Nanobody design against a Microgenomates plasmid stabilization protein

Target sequence: MAYKIAYHRRVDKFFAHATQKERERIIKHIETIAQNPFTSYTNLSVLTGTLNGFRLRVGNIRVVYELDTKNQIIYVAKINHRGSIYTR

Starting nanobody sequence: QVQLQESGGGLVQAGGSLRLSCAASGSSFILILMGWYRQAPGKQRELLASIDRSGGTSYADSVKDRFTISRDNAKNTVYLQINSLKPEDTAVYYCNSLFADRGGRVEQYWGQGTQVTVSS

Computed backbone of the complex, before any changes:
Amino acid sequence: MAYKIAYHRRVDKFFAHATQKERERIIKHIETIAQNPFTSYTNLSVLTGTLNGFRLRVGNIRVVYELDTKNQIIYVAKINHRGSIYTR
Amino acid sequence: QVQLQESGGGLVQAGGSLRLSCAASGSSFILILMGWYRQAPGKQRELLASIDRSGGTSYADSVKDRFTISRDNAKNTVYLQINSLKPEDTAVYYCNSLFADRGGRVEQYWGQGTQVTVSS
Repeated sequence: MAYKIAYHRRVDKFFAHATQKERERIIKHIETIAQNPFTSYTNLSVLTGTLNGFRLRVGNIRVVYELDTKNQIIYVAKINHRGSIYTR
Repeated sequence: QVQLQESGGGLVQAGGSLRLSCAASGSSFILILMGWYRQAPGKQRELLASIDRSGGTSYADSVKDRFTISRDNAKNTVYLQINSLKPEDTAVYYCNSLFADRGGRVEQYWGQGTQVTVSS
């Protein structure tokens, strides 16, 4: 059961400033989860205060996504560098 | 640590029904995503159905009209109602879950499986 992937526009902004290698590495991890949402990573945790939100660490980068089982969608809500505090 | 215990398998005639149960036990965990797989002899394990914390469900096309997944959060138990059984449904049925521990870390656990045998 392959899930569709949807990216929030703030993620598009992150990708615009990321290197091609960073972008490809992040997308590969997200696509792996989309192929099997039961995939468990040692660097995966629940996002506190949500029912189906997760945080995945990819090196120095944090990826926040939500799993929608009924519609088979992974919604990628935010990506930022570890320790980044420059938000608008 | 979490343990998963399946039950409800057995021998059934074609056209019959079974209700499989998977009870999760352990200390200080949150069930995030629960699912049922099956594996027939000589075949790969296949995902049949899943259910998340919101109650959202998903099914493999091969079973979506005959199988129903549900959960009872008070009992930490997930169910699979399997109807209109055919000899090709003969397999070991496995429960699988993603859990969050006290630190929010996601872990995966499998049950030991329950045999379902459908005779013609």

The site on this plasmid stabilization protein combined strand residues, including Leu44 to Val46 and Phe54, with loops bearing Phe38, Leu51, Asn52 and Thr69. The nanobody's CDR3 paired with the target backbone at Leu44 and Val46, CDR1 covered hydrophobic side chains, and CDR2 lay against Leu51, Asn52 and Thr69. Nanobody numbering is sequential along the chain.

All structures and binding effects described here were computed, not measured. Each trial changed the nanobody and was compared with the parent sequence, the best design up to that point.

1. Once Ile30 to Arg (CDR1) and Arg105 to Lys (CDR3) were in the sequence, predicted affinity was higher. Unlike Ile30, Arg30 brushed the target's Val46, while Lys105 kept light contact with its Leu44 and Ser45 and also reached Thr42. The nanobody's Gln108 gained a hydrogen bond to the target's Phe38 backbone, and Ser54 lost one to Asn52. Neither change was isolated, and both were carried forward.

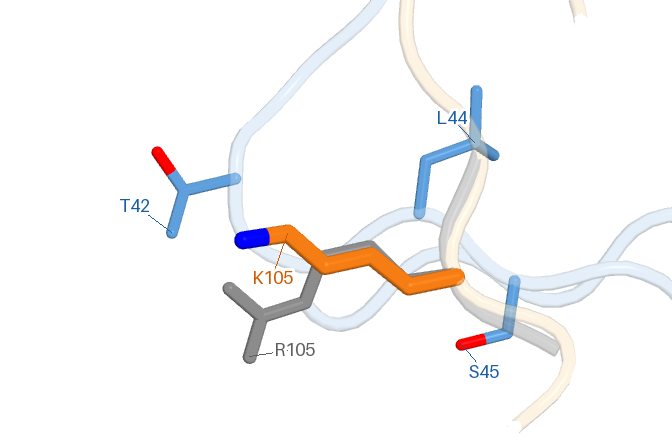
Arg105 to Lys beside target Thr42, Leu44 and Ser45, with the old side chain gray, the new one orange and target residues blue. Here and below, any dashes link polar atoms that lie close in one sampled model; some don't hold up in repeat predictions, and the text doesn't count them.

2. Leu98 to Arg (CDR3) was predicted to impair binding severely. Leucine had rested against the target's Phe38, and the variant could not be placed reliably. A long, charged side chain probably suited that hydrophobic contact poorly.

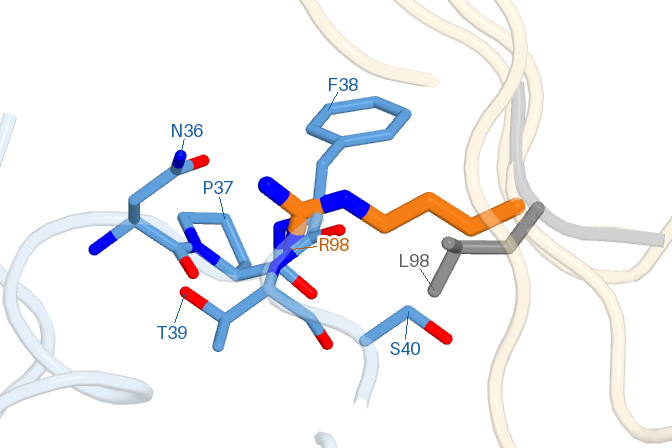
Leu98 to Arg, laid onto the earlier design's pose, near target Pro37, Phe38 and Thr39.

3. After Arg53 to Met and Tyr59 to Met, both in CDR2, modelled binding moved sharply downward. Met53 still met the target's Leu51, but Met59 gave up tyrosine's faint contacts with its Met1 and Gln72, and the nanobody's Ser58 left Thr69. These small losses did not clearly explain so large a drop.

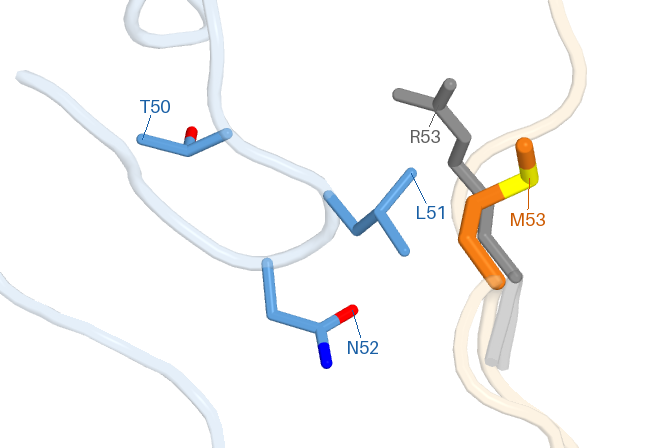
Arg53 to Met beside target Thr50, Leu51 and Asn52.

4. Arg53 to Trp alone was classed by the prediction as affinity-reducing. Tryptophan kept the contact with the target's Leu51, hydrogen-bonded to its backbone and reached Asn52, Phe54 and Thr69. However, the nanobody's Leu33, Ser58 and Asn96 lost their contacts with Pro37, Gln72 and Phe38, respectively. The bulky ring may have won local contacts at the expense of the wider fit.

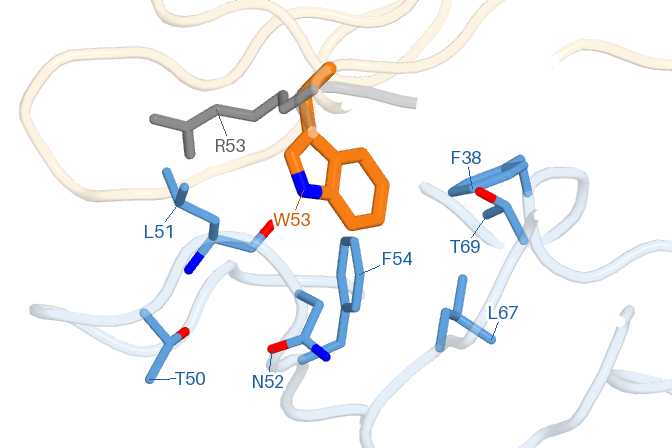
Arg53 to Trp among target Leu51, Asn52, Phe54 and Thr69.

5. The variant with Gly35 to Asn (CDR1) and Leu98 to Phe was expected to bind far worse. Gly35 had grazed the target's Phe38 and Leu98 had lain against it, but now no dependable arrangement emerged. Either larger side chain could have crowded that ring.

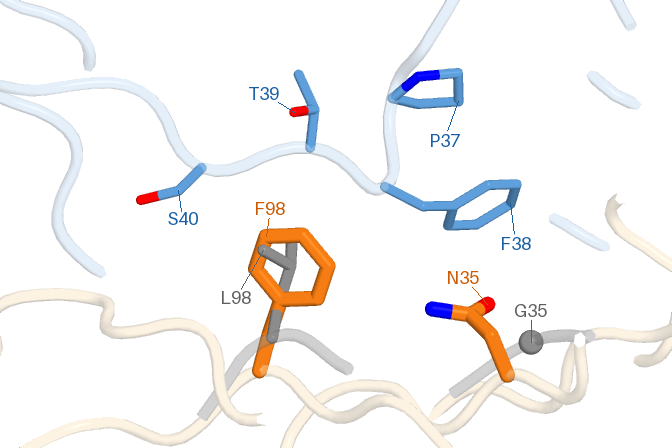
Leu98 to Phe and Gly35 to Asn around target Pro37, Phe38, Thr39 and Ser40.

6. With Arg53 to Lys and Gly56 to Asp in CDR2, predicted affinity was about the same. Lys53 kept the target's Leu51 and hydrogen-bonded to its backbone. Asp56 firmed up glycine's slight contact with the target's Lys70, a plausible charge match. The nanobody's Ser58 gained a hydrogen bond to Gln72, but Gln108 lost its bond to Phe38, perhaps offsetting the gains. The parent sequence stayed.

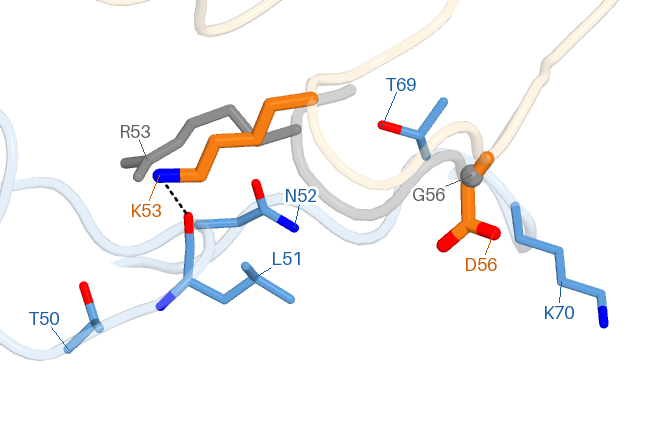
Arg53 to Lys and Gly56 to Asp near target Leu51, Asn52, Thr69 and Lys70.

7. Asn96 to Phe (CDR3) probably weakened binding greatly, according to the prediction. Asparagine had sat against the target's Phe38, and the variant's placement was uncertain. There may have been too little room for a second aromatic ring.

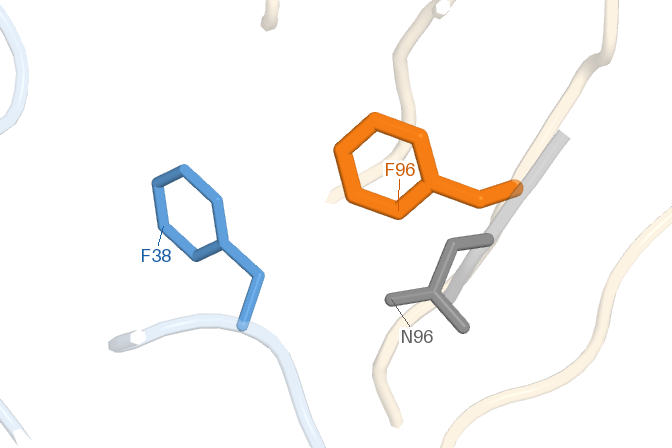
Asn96 to Phe beside target Phe38.

8. Following Leu98 to Phe and Lys105 to Glu, computed binding fell steeply. No reliable complex formed to preserve Leu98's contact with the target's Phe38 or Lys105's light touch on its Thr42, Leu44 and Ser45. Phe98 was shared with trial 5, making it a suspect, though the charge reversal could also have mattered.

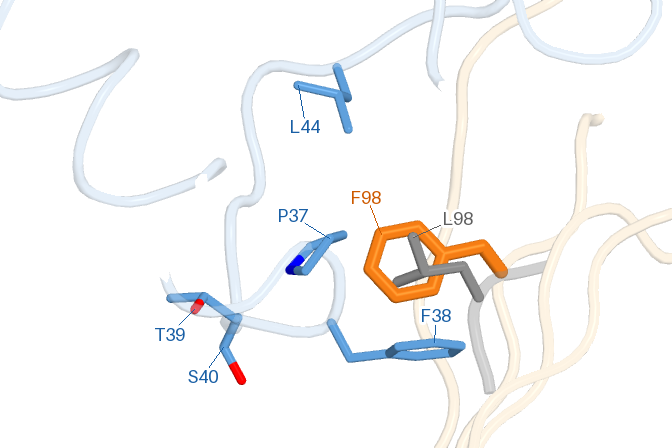
Leu98 to Phe near target Pro37, Phe38 and Leu44.

9. Met34 to Thr (CDR1) with Thr57 to Ala (CDR2) was modelled as affinity-enhancing. Like their predecessors, Thr34 only skimmed the target's Phe38, and Ala57 its Thr69 and Lys70. The nanobody's Tyr37 and Asn96 lost their close contact with Phe38, and Tyr37 also lost a hydrogen bond to the target's Asn36, so the contacts did not explain the gain. Both changes entered the parent sequence.

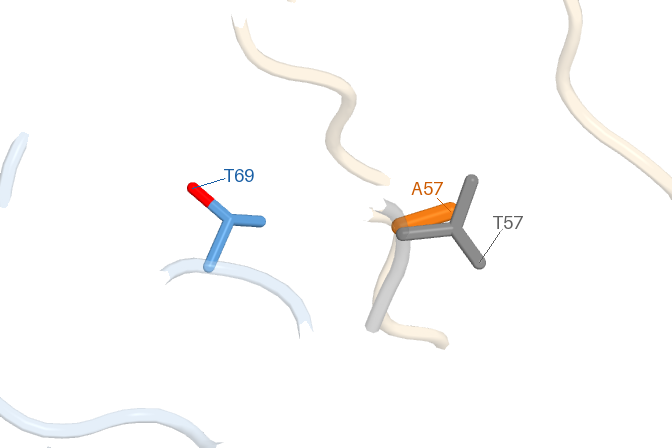
Thr57 to Ala beside target Thr69.

10. The variant carrying Arg53 to Lys and Asn96 to Asp was predicted to bind much more weakly. Lys53 behaved as in trial 6, and Asp96, like Asn96 by then, was only just touching the target's Phe38. However, the nanobody's Ile32 lost Val46 and Leu98 lost Phe38, although Gln108 gained a bond to the target's Ser40 backbone. Lys53 had been tolerated in another pairing, so a negative charge beside Phe38 seemed the likelier cause.

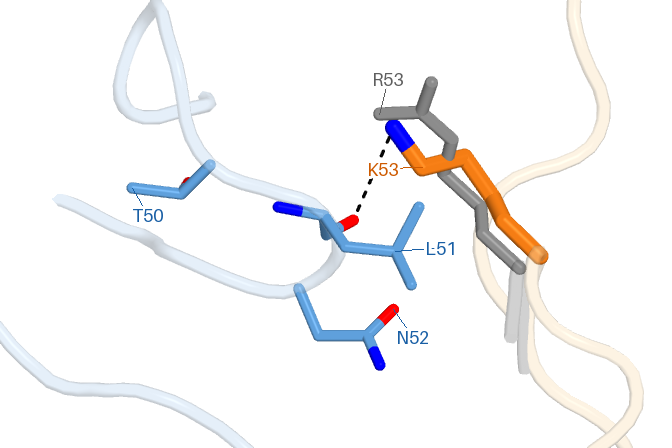
Arg53 to Lys near target Thr50, Leu51 and Asn52.

11. Once Ile32 to Asp (CDR1) was introduced, expected affinity was far lower. Isoleucine had covered the target's Val46 and Phe54, and the variant found no trustworthy position. Burying a carboxylate against those hydrophobic residues would probably be costly.

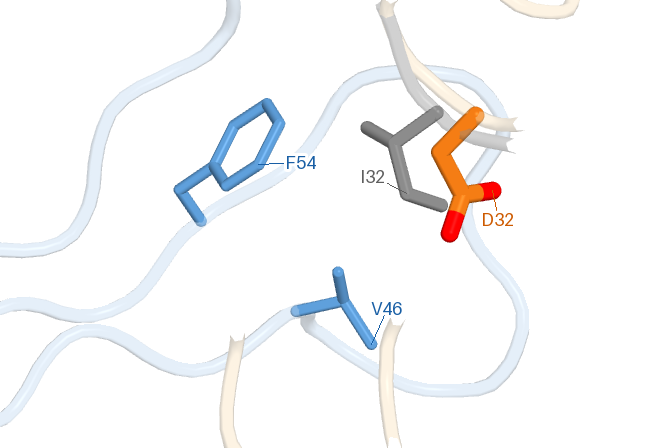
Ile32 to Asp beside target Val46 and Phe54.

12. Leu33 to Arg (CDR1) with Ser58 to His (CDR2) probably impaired binding heavily, as modelled. Leu33 had rested on the target's Pro37 and Phe38, and Ser58 on its Thr69 and Gln72. The variant's orientation was unresolved, and either charge at the hydrophobic patch or added bulk at position 58 could have been responsible.

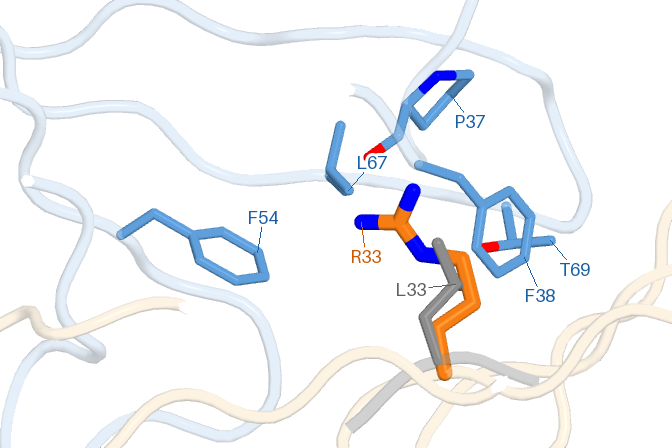
Leu33 to Arg, laid onto the earlier design's pose, among target Pro37, Phe38, Phe54 and Leu67.

13. After Gly35 to Tyr and Gly104 to Val (CDR3), modelled binding dropped sharply. Gly35 had lain near the target's Phe38, and Gly104 had shared a backbone hydrogen bond with its Val46. The variant had no convincing placement. Tyrosine may have crowded Phe38, or branched valine may have disturbed the backbone pairing.

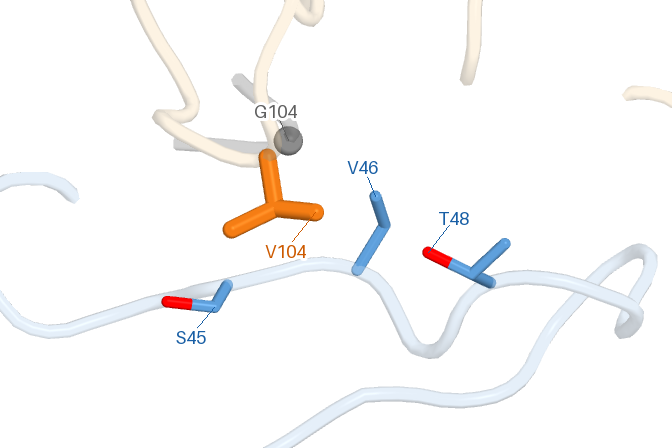
Gly104 to Val near target Ser45, Val46 and Thr48.

14. Phe99 to Ser (CDR3) came out as affinity-enhancing in the prediction. Neither side chain made steady contact with the target. Elsewhere, the nanobody's Leu98 reached the target's Phe54, and the Arg53 backbone and Ser54 gained hydrogen bonds to its Asn52, while Leu47 left Phe38 and Ala100 left Val46. Removing the ring may have let the loops settle differently. The change was carried forward.

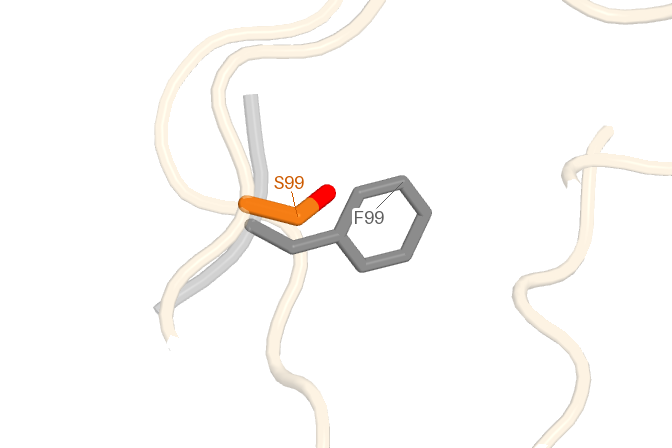
Phe99 to Ser, with no target residue close enough to be drawn.

15. The variant with Ile32 to Leu and Leu98 to Arg was expected to bind worse. Leu32 kept the target's Val46 but lost Phe54. Arg98 traded leucine's contacts with Phe38 and Phe54 for hydrogen bonds to the target's Tyr65 and the backbone of Pro37 and Thr39. The nanobody's Leu33 and Leu47 picked up Leu67 and Phe38, respectively, but these gains apparently did not repay the lost hydrophobic cover.

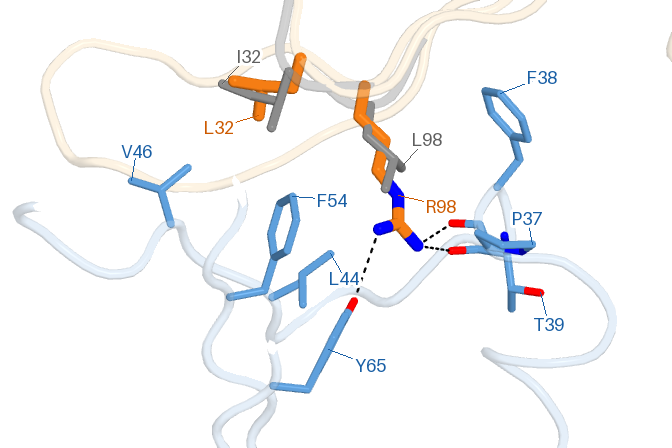
Leu98 to Arg and Ile32 to Leu among target Phe38, Val46, Phe54 and Tyr65.

16. With Ser58 to Gln and Leu98 to His, predicted affinity was much lower. Gln58 kept the target's Thr69 and Gln72 and added Met1. His98 stayed against the target's Phe38 and hydrogen-bonded to its backbone, but lost Phe54. The nanobody's Leu47 also regained Phe38, and Gln108 bonded to Ser40. A polar ring may have replaced leucine poorly, though neither change was tested alone.

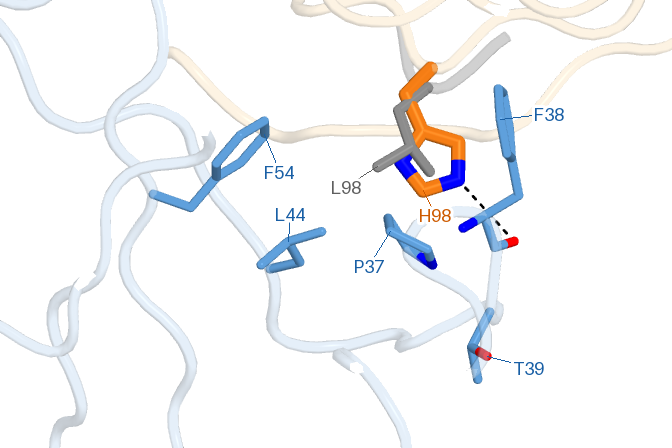
Leu98 to His near target Phe38, Leu44 and Phe54.

17. Asp52 to Thr (CDR2) was predicted to impair binding severely. Threonine still touched the target's Asn52 and Thr69, but lost aspartate's hydrogen bonds to the Thr69 side chain and backbone. The nanobody's Arg53 lost its hold on the target's Leu51 and Asn52, and Gln108 its bond to Phe38, although framework Tyr37 and Leu47 gained contacts. The carboxylate probably anchored CDR2.

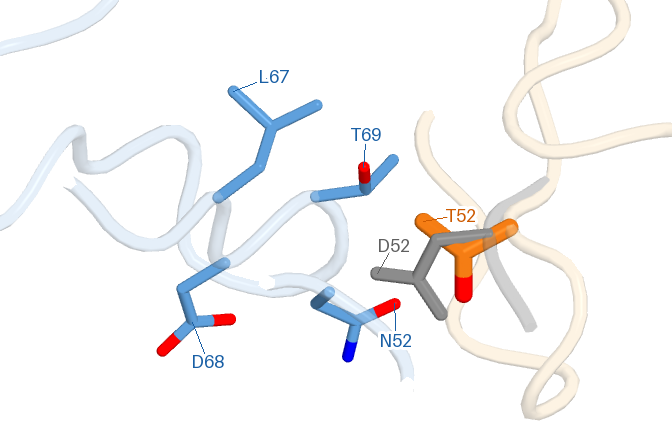
Asp52 to Thr beside target Asn52, Leu67, Asp68 and Thr69.

The best design came from trial 14 and combined Ile30 to Arg, Met34 to Thr, Thr57 to Ala, Phe99 to Ser and Arg105 to Lys. It was predicted to bind far better than the start, with a confidently modelled interface.

Final nanobody sequence: QVQLQESGGGLVQAGGSLRLSCAASGSSFRLILTGWYRQAPGKQRELLASIDRSGGASYADSVKDRFTISRDNAKNTVYLQINSLKPEDTAVYYCNSLSADRGGKVEQYWGQGTQVTVSS

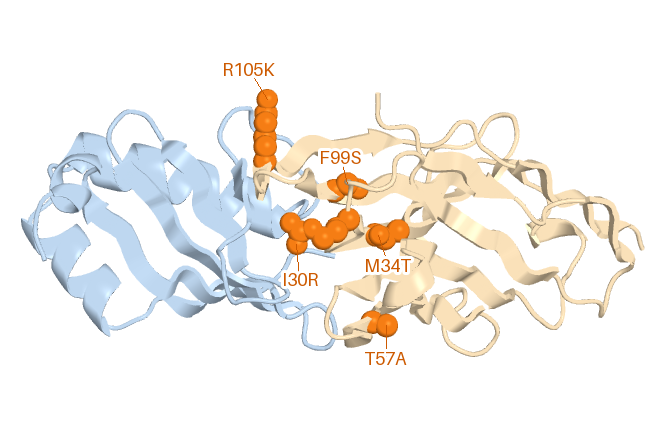
The whole final complex, with the target pale blue, the nanobody pale orange and side chains that differ from the start as orange spheres.

The predictions favored aliphatic side chains over the target's hydrophobic surface: the nanobody's Ile32 on Val46 and Phe54, Leu33 on Pro37 and Phe38, and Leu98 on Phe38 and Phe54. The nanobody's Gly104 and Val106 paired with the target backbone at Val46 and Leu44, and Gln108 bonded to the Phe38 backbone. In CDR2, the predictions favored Asp52 for its hydrogen bonds to the target's Thr69, supported by Arg53 on Leu51, Ser54 on Asn52 and a small Ser58 on Thr69 and Gln72.

They disfavored charge at nanobody positions 32 and 98, aromatic bulk at 53 and 96, and loss of the carboxylate at 52. Variants with larger residues at 35, 58 or 104, or with charge at 33 or 96, also fared poorly, though always alongside another change. The predicted gains all came from positions with little or no target contact, leaving the central side chains intact.